# Mutating a minibinder against a DUF1617 family protein

The target, a DUF1617 family protein: MIKIQNKHLRNVTEFLYNTVTAKGKKNVHRMRIVKALEKRNKEVSEERLTLIEEYCGIDENGEPKRKENGDLDIDDVKGFNREYDALYDEYFIIDDKNLEPALKTVEKLVNNFDKELSGNDAEAHFVLIEAFEEAKEESAEDTTDENEEEEK

The starting 89-residue binder: NSYDQLSPEEKAEYKEELIAGRRKAFRGLRAARSGELSIAELKEFIADLEAQEREFAASPNPSEDQKNMLNALRHVIKKAKEILAKREQ

Predicted structure:
Amino acid sequence: MIKIQNKHLRNVTEFLYNTVTAKGKKNVHRMRIVKALEKRNKEVSEERLTLIEEYCGIDENGEPKRKENGDLDIDDVKGFNREYDALYDEYFIIDDKNLEPALKTVEKLVNNFDKELSGNDAEAHFVLIEAFEEAKEESAEDTTDENEEEEK
Amino acid sequence: NSYDQLSPEEKAEYKEELIAGRRKAFRGLRAARSGELSIAELKEFIADLEAQEREFAASPNPSEDQKNMLNALRHVIKKAKEILAKREQ
């Protein structure tokens, strides 16, 4: 299982979709992870819109209310910013057993990626590297091999 | 009492109540989207909002704030019913 903060979903998805390449079965696995990330990113976007609507209300056209200067008409900016940050700081957890083979493939693709990276792709690559390293550390903590080492 | 009979202070308090009610309706919608409401709770949420919507729709010569509340109620009811329909499939 891996976890990725919602604020990174867009860049991670775009990196895996546009910059990472794969053939055959590896491409199928890559695309399964891309689709899972796209689905969550859509859900986060809907939650963001509902949050905006909560703090702005709805106009006659069904859109969030705006001030005359075009800015969102937010009645509690401090509360909005707090909830907005909480939403994007929240983790998306990929723990579906059916996605485990695809996650292993993506881990290898990301670890073996050898092209020069900059900007959003460099950040997305780093986020993925850290997510897979954290997943390894959690797995190692749950093994019985620790007890055998302690015996000695 | 009708809105036009309220003092300026009473109108300000009423506006704050309408804003609080709008925000509560949207928080209920977020709870519904996240799966925090049972089907029974979602039905109760919709029924409560529909009762409020009928009250606001019946008001003659509504203020701008009352119109905004009615718009919000109708929007939230529509979205909550879409969620309920998907969960009852």

The site is largely acidic. A target helix presents Thr50, Glu53, Glu54 and Tyr55, the following loop carries Gly57 and Ile58, and Asp75, Asp76 and Glu83 lie nearby. The binder meets this surface with helices 1 and 3.

All structures and binding outcomes here are computed predictions, not measurements. Each trial mutates the best binder so far, called the baseline.

## Trial 1: Phe26His + His75Tyr

Binder Phe26, in helix 1, rests against target Glu53, Glu54 and Ile58. Binder His75, in helix 3, hydrogen-bonds to Glu53 and touches Ile58.

The pair scores below the baseline and is dropped. His26 and Tyr75 keep those contacts, and Tyr75 also leans on Glu53, so the contacts do not explain the decline.

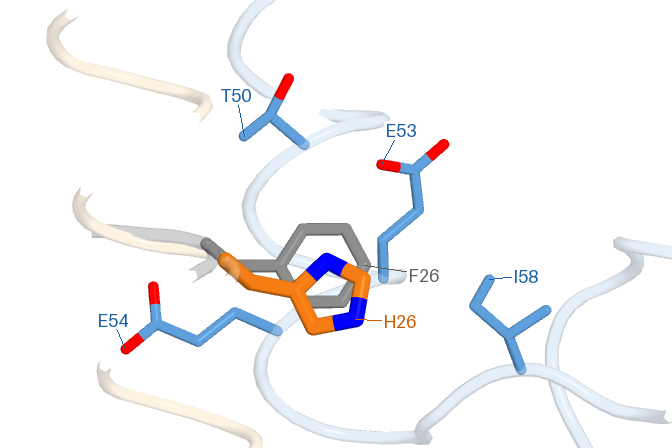
Phe26His beside target Glu53, Glu54 and Ile58, with the old side chain gray, the new one orange and target residues blue. These views use one predicted model apiece and draw its polar contacts as dashes; some don't hold up in repeat predictions, and the text doesn't count them.

## Trial 2: Arg22His

From helix 1, Arg22 forms a salt bridge with target Asp75, hydrogen-bonds to the Glu54 backbone and lies against Gly57.

The mutation is predicted to diminish binding sharply and is rejected. The variant cannot be placed reliably on the target. Histidine, shorter and mostly uncharged, probably cannot span arginine's partners.

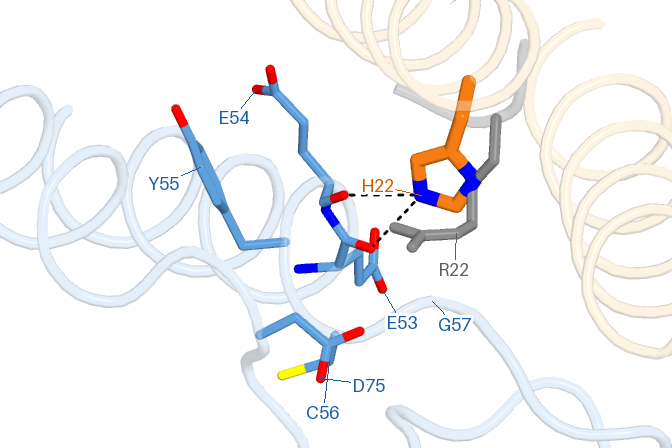
Arg22His near target Glu54, Gly57 and Asp75.

## Trial 3: Ile19Asn + Arg23Lys

In helix 1, Ile19 only grazes target Asp75. Arg23 pairs with target Glu54 and Asp76, rests on Glu54 and Tyr55, and hydrogen-bonds to Tyr55.

This variant comes out far behind in the prediction, so the baseline stands. No dependable binding pose emerges, and the cost could belong to either mutation or both.

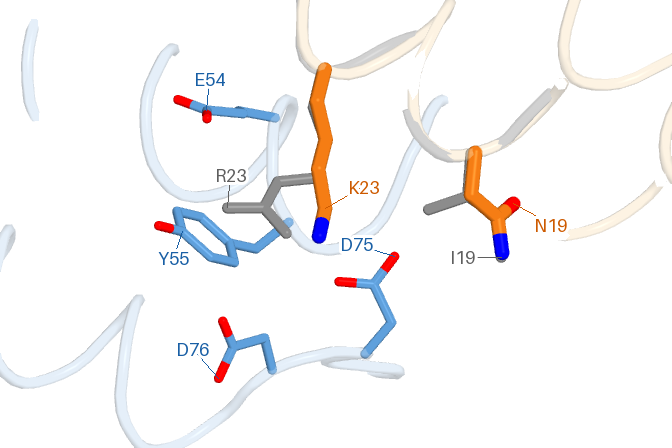
Ile19Asn + Arg23Lys laid onto the baseline's pose, with target Glu54, Tyr55, Asp75 and Asp76.

## Trial 4: Ala72Val

Ala72, in helix 3, makes no consistent contact with the target.

Valine is predicted to boost binding and joins the baseline. It reaches target Gly57 and Ile58, plausibly filling a gap with nonpolar surface. Nearby, binder Asn68 trades its hydrogen bond to target Lys65 for one to the Ile58 backbone, and binder Asn71 bonds to the backbone of target Asp59.

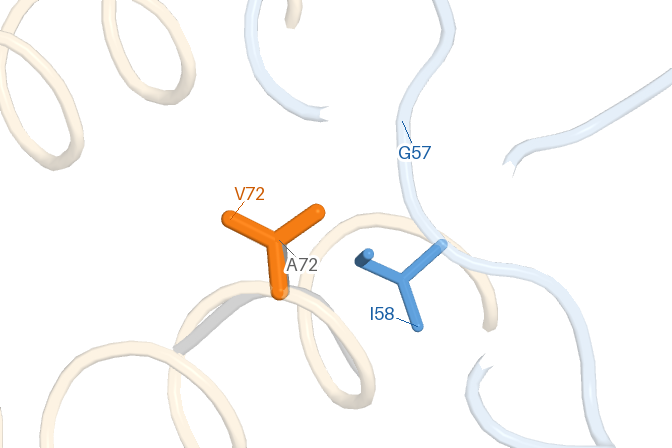
Ala72Val beside target Gly57 and Ile58.

## Trial 5: Arg22Tyr

Arg22 now hydrogen-bonds to the backbone of target Glu54 and Tyr55, while still engaging Gly57 and Asp75.

The variant scores far below the baseline and is discarded. Tyr22 touches Glu54 and keeps that backbone bond, but the salt bridge disappears and binder Arg23 loses its packing against Glu54 and Tyr55. New contacts farther along helix 1 apparently cannot make up for the missing charge.

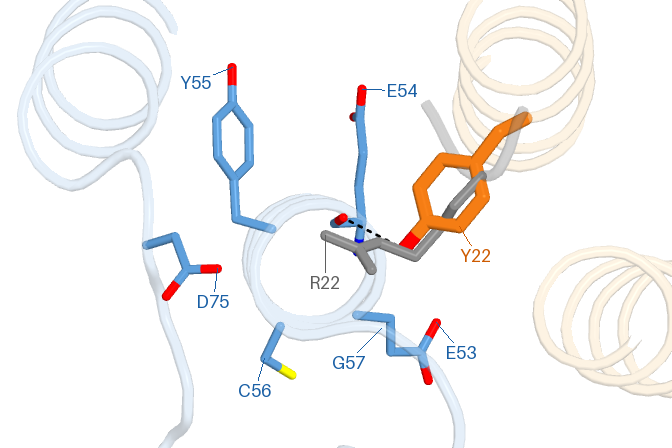
Arg22Tyr with target Glu54, Tyr55, Gly57 and Asp75.

## Trial 6: Ser34Arg

Ser34 sits near the end of helix 1, without a lasting target partner.

Arginine comes out ahead in the prediction and is carried forward. It forms salt bridges with target Glu47 and Glu90. Binder Arg27 also gains a bridge to target Glu83, while binder Arg30 loses one to Glu54. Reaching more carboxylates seems to outweigh the like charge of nearby target Arg40.

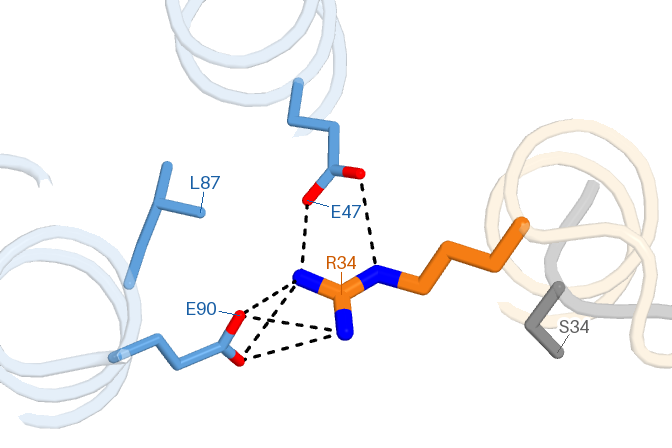
Ser34Arg among target Glu47, Leu87 and Glu90.

## Trial 7: Arg22Tyr + Arg30Asn

Arg22 holds target Glu54, Gly57 and Asp75. Two turns along helix 1, Arg30 pairs with target Glu83 and Glu90.

By the model, the double mutant is much less likely to bind, and it is set aside. Tyr22 merely brushes Glu54 and Gly57, and Asn30 rests on target Thr50. Lost salt bridges are the likely cause, though each mutation's share is unresolved.

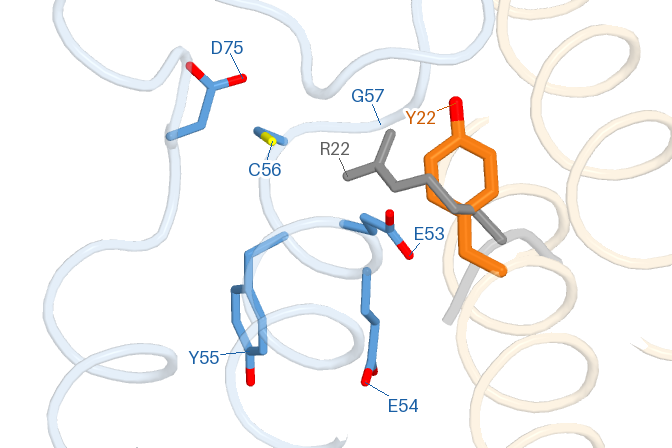
Arg22Tyr, one mutation of the pair, near target Glu54, Gly57 and Asp75.

## Trial 8: Arg22Tyr

Here Arg22, with the same target partners, changes while binder Arg30 stays.

Tyrosine alone scores far below the baseline, which is retained. The ring hardly reaches target Glu54, and binder Asn71 loses its bond to the backbone of target Asp59. Replacing Arg22 thus suffices for a large predicted loss, leaving the effect of Arg30Asn unknown.

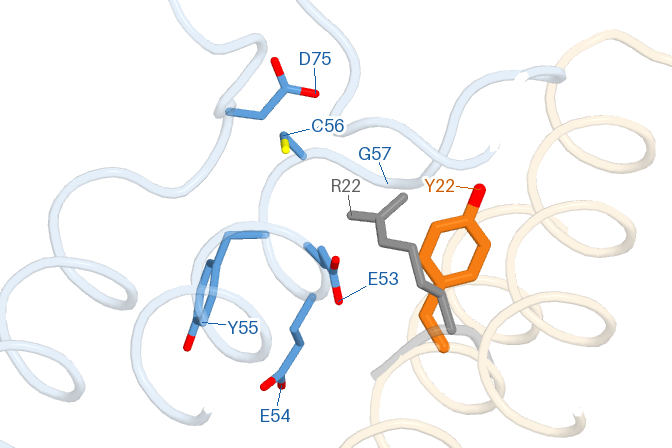
Arg22Tyr alongside target Glu54, Gly57 and Asp75.

## Trial 9: Phe26Lys

The Phe26 ring nestles among target Thr50, Glu53, Glu54 and Ile58.

Lysine is predicted to diminish binding greatly and is not kept. The model finds no convincing placement for this binder. Despite the surrounding negative charge, this spot probably suits a broad nonpolar ring that covers Ile58 and the glutamates' carbon stems.

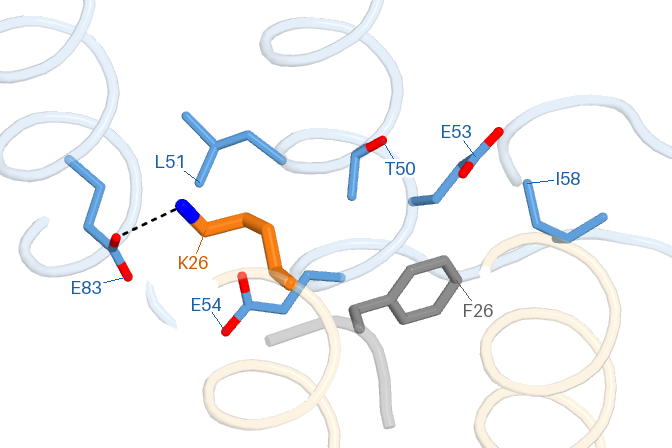
Phe26Lys amid target Thr50, Glu53, Glu54 and Ile58.

## Trial 10: Arg33Gln + His75Ile

Arg33, in helix 1, hydrogen-bonds to target Thr50. Binder His75 bonds to target Glu53 and lies against it and Ile58.

Together the mutations score above the baseline, and both are adopted. Gln33 preserves the Thr50 bond, while Ile75 touches only Ile58. Binder Lys79 now pairs with Glu53, and binder Leu29 and Arg30 settle against target Thr50 and Leu51, respectively. Binder Arg34 no longer sits close to target Arg40, although binder Arg27 loses its Glu83 bridge. Better packing and less repulsion may explain the gain, which cannot be assigned to either mutation.

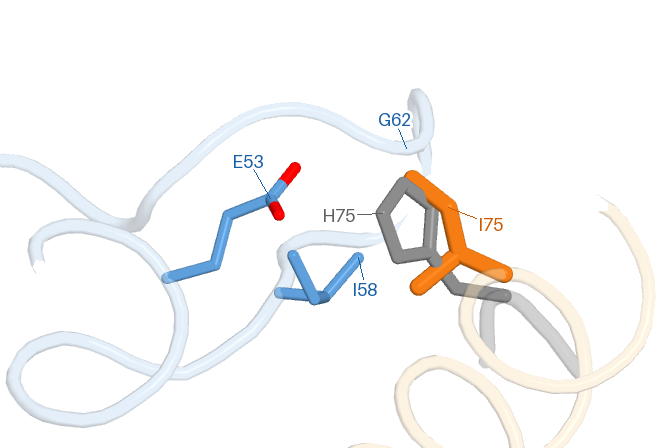
His75Ile beside target Glu53, Ile58 and Gly62.

## Trial 11: Arg23Lys

In this baseline, Arg23 lies across target Glu54 and Tyr55 and pairs with Asp75.

The prediction is about level, so arginine stays. Lys23 gives up Tyr55 but retains the other contacts, suggesting that a long, positive side chain is enough. This casts suspicion on Ile19Asn in trial 3, though the baseline has since changed.

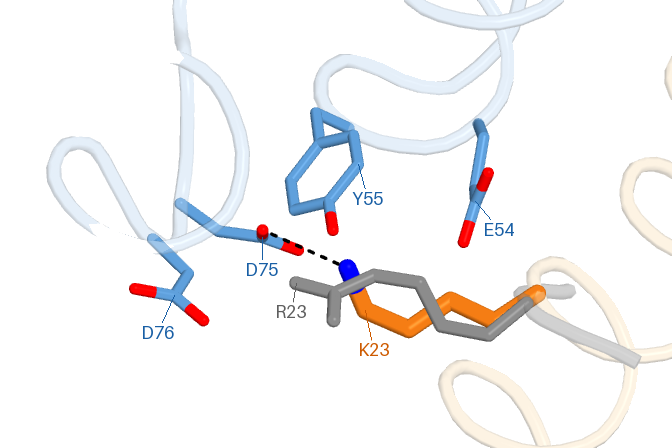
Arg23Lys with target Glu54, Tyr55, Asp75 and Asp76.

## Trial 12: Arg22Lys + Phe26His

Arg22 engages target Glu54, Gly57 and Asp75, while Phe26 covers target Thr50, Glu53, Glu54 and Ile58.

The combination comes out behind in the prediction and is dropped. The binder adopts a different pose, with Lys22 on Thr50 and His26 on target Glu47. Keeping the charge at position 22 appears insufficient to hold the original arrangement when the ring also changes.

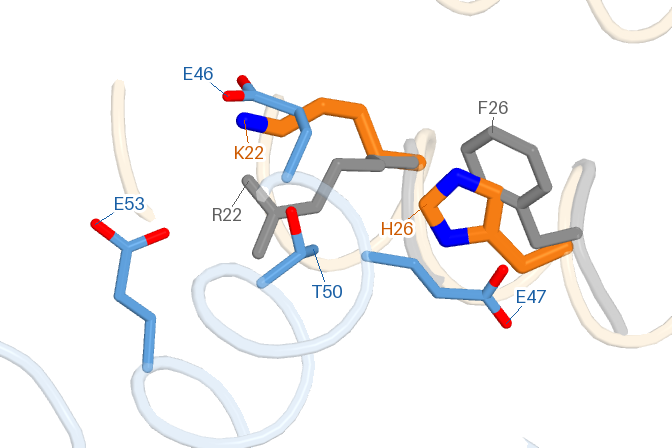
Arg22Lys + Phe26His near target Glu47 and Thr50, with the baseline binder laid onto the new pose.

## Trial 13: Asn71Arg

Asn71, in helix 3, hydrogen-bonds to the backbone of target Ile58 and Asp59 and leans on Ile58.

Predicted binding is essentially unchanged, and the baseline keeps asparagine. Arg71 preserves these interactions and adds packing against target Asp59 and Glu60, but forms no salt bridge. The backbone bonds common to both residues may be what matters.

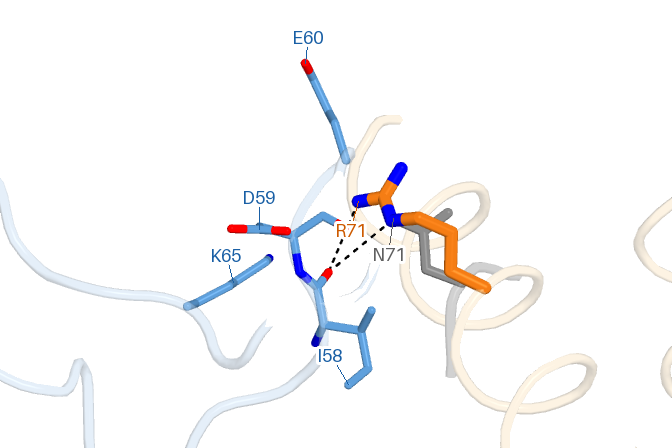
Asn71Arg beside target Ile58, Asp59, Glu60 and Lys65.

## Trial 14: Arg22Ala

Arg22 bridges to target Asp75, bonds to the Glu54 backbone and rests against Glu54 and Gly57.

With alanine, the design is far less likely to bind, by the model, and it is rejected. Ala22 makes no persistent contact and the pose shifts. Binder Arg23 releases target Tyr55 and Asp75, and binder Asn71 loses its Ile58 backbone bond. Arg22 therefore seems to help position the rest of the interface.

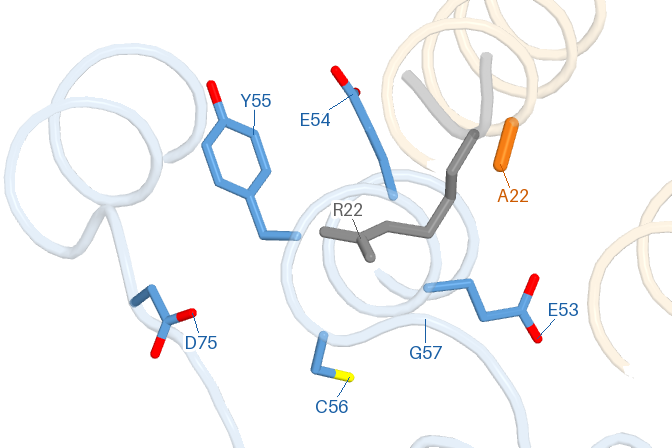
Arg22Ala near target Glu54, Gly57 and Asp75.

## Trial 15: Arg30Val

Arg30 now forms salt bridges with target Glu47 and Glu83 and lies along Leu51.

Valine scores far below the baseline and is not adopted. It touches only target Thr50, which binder Leu29 leaves, and binder Arg23 switches acidic partners. A short, neutral side chain presumably cannot replace arginine's reach and charge.

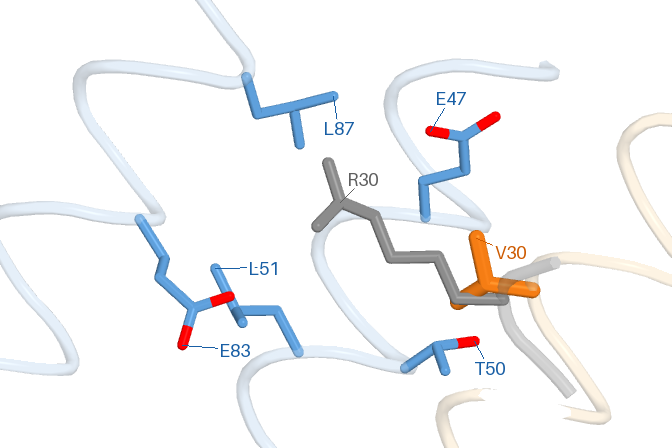
Arg30Val among target Glu47, Thr50, Leu51 and Glu83.

## What the predictions favor

The best design carries Arg33Gln + Ser34Arg + Ala72Val + His75Ile. It scores far above the start, and its interface is predicted with confidence.

Its sequence: NSYDQLSPEEKAEYKEELIAGRRKAFRGLRAAQRGELSIAELKEFIADLEAQEREFAASPNPSEDQKNMLNVLRIVIKKAKEILAKREQ

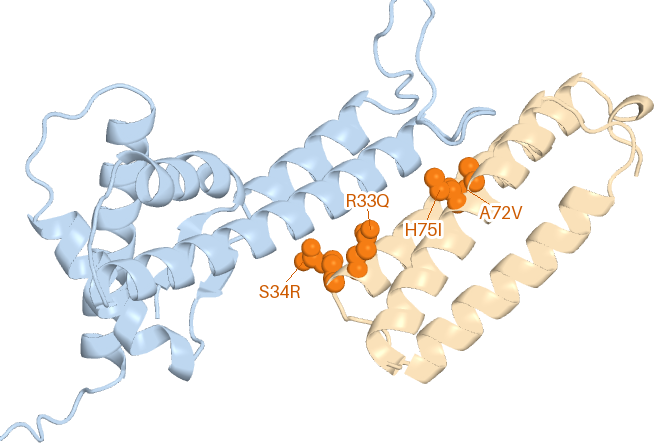
The final complex, with the target pale blue, the binder pale orange and side chains that differ from the start as orange spheres.

The predictions favor long, positive side chains along binder helix 1: Arg22 for target Asp75 and the Glu54 backbone, Arg30 for target Glu47 and Glu83, and Arg34 for target Glu47 and Glu90. Binder position 23 accepts arginine or lysine in the final background.

Around target Ile58, they favor nonpolar packing from binder Phe26, Val72 and Ile75, the last tested only with Gln33, which bonds to target Thr50. Binder position 71 suits a side chain that hydrogen-bonds to the target loop's backbone, whether asparagine or arginine.

The changes to avoid are replacing Arg22, making position 30 short and neutral, and trading the Phe26 ring for a charge. Even on this acidic target, whether added positive charge is predicted to help depends on where it sits.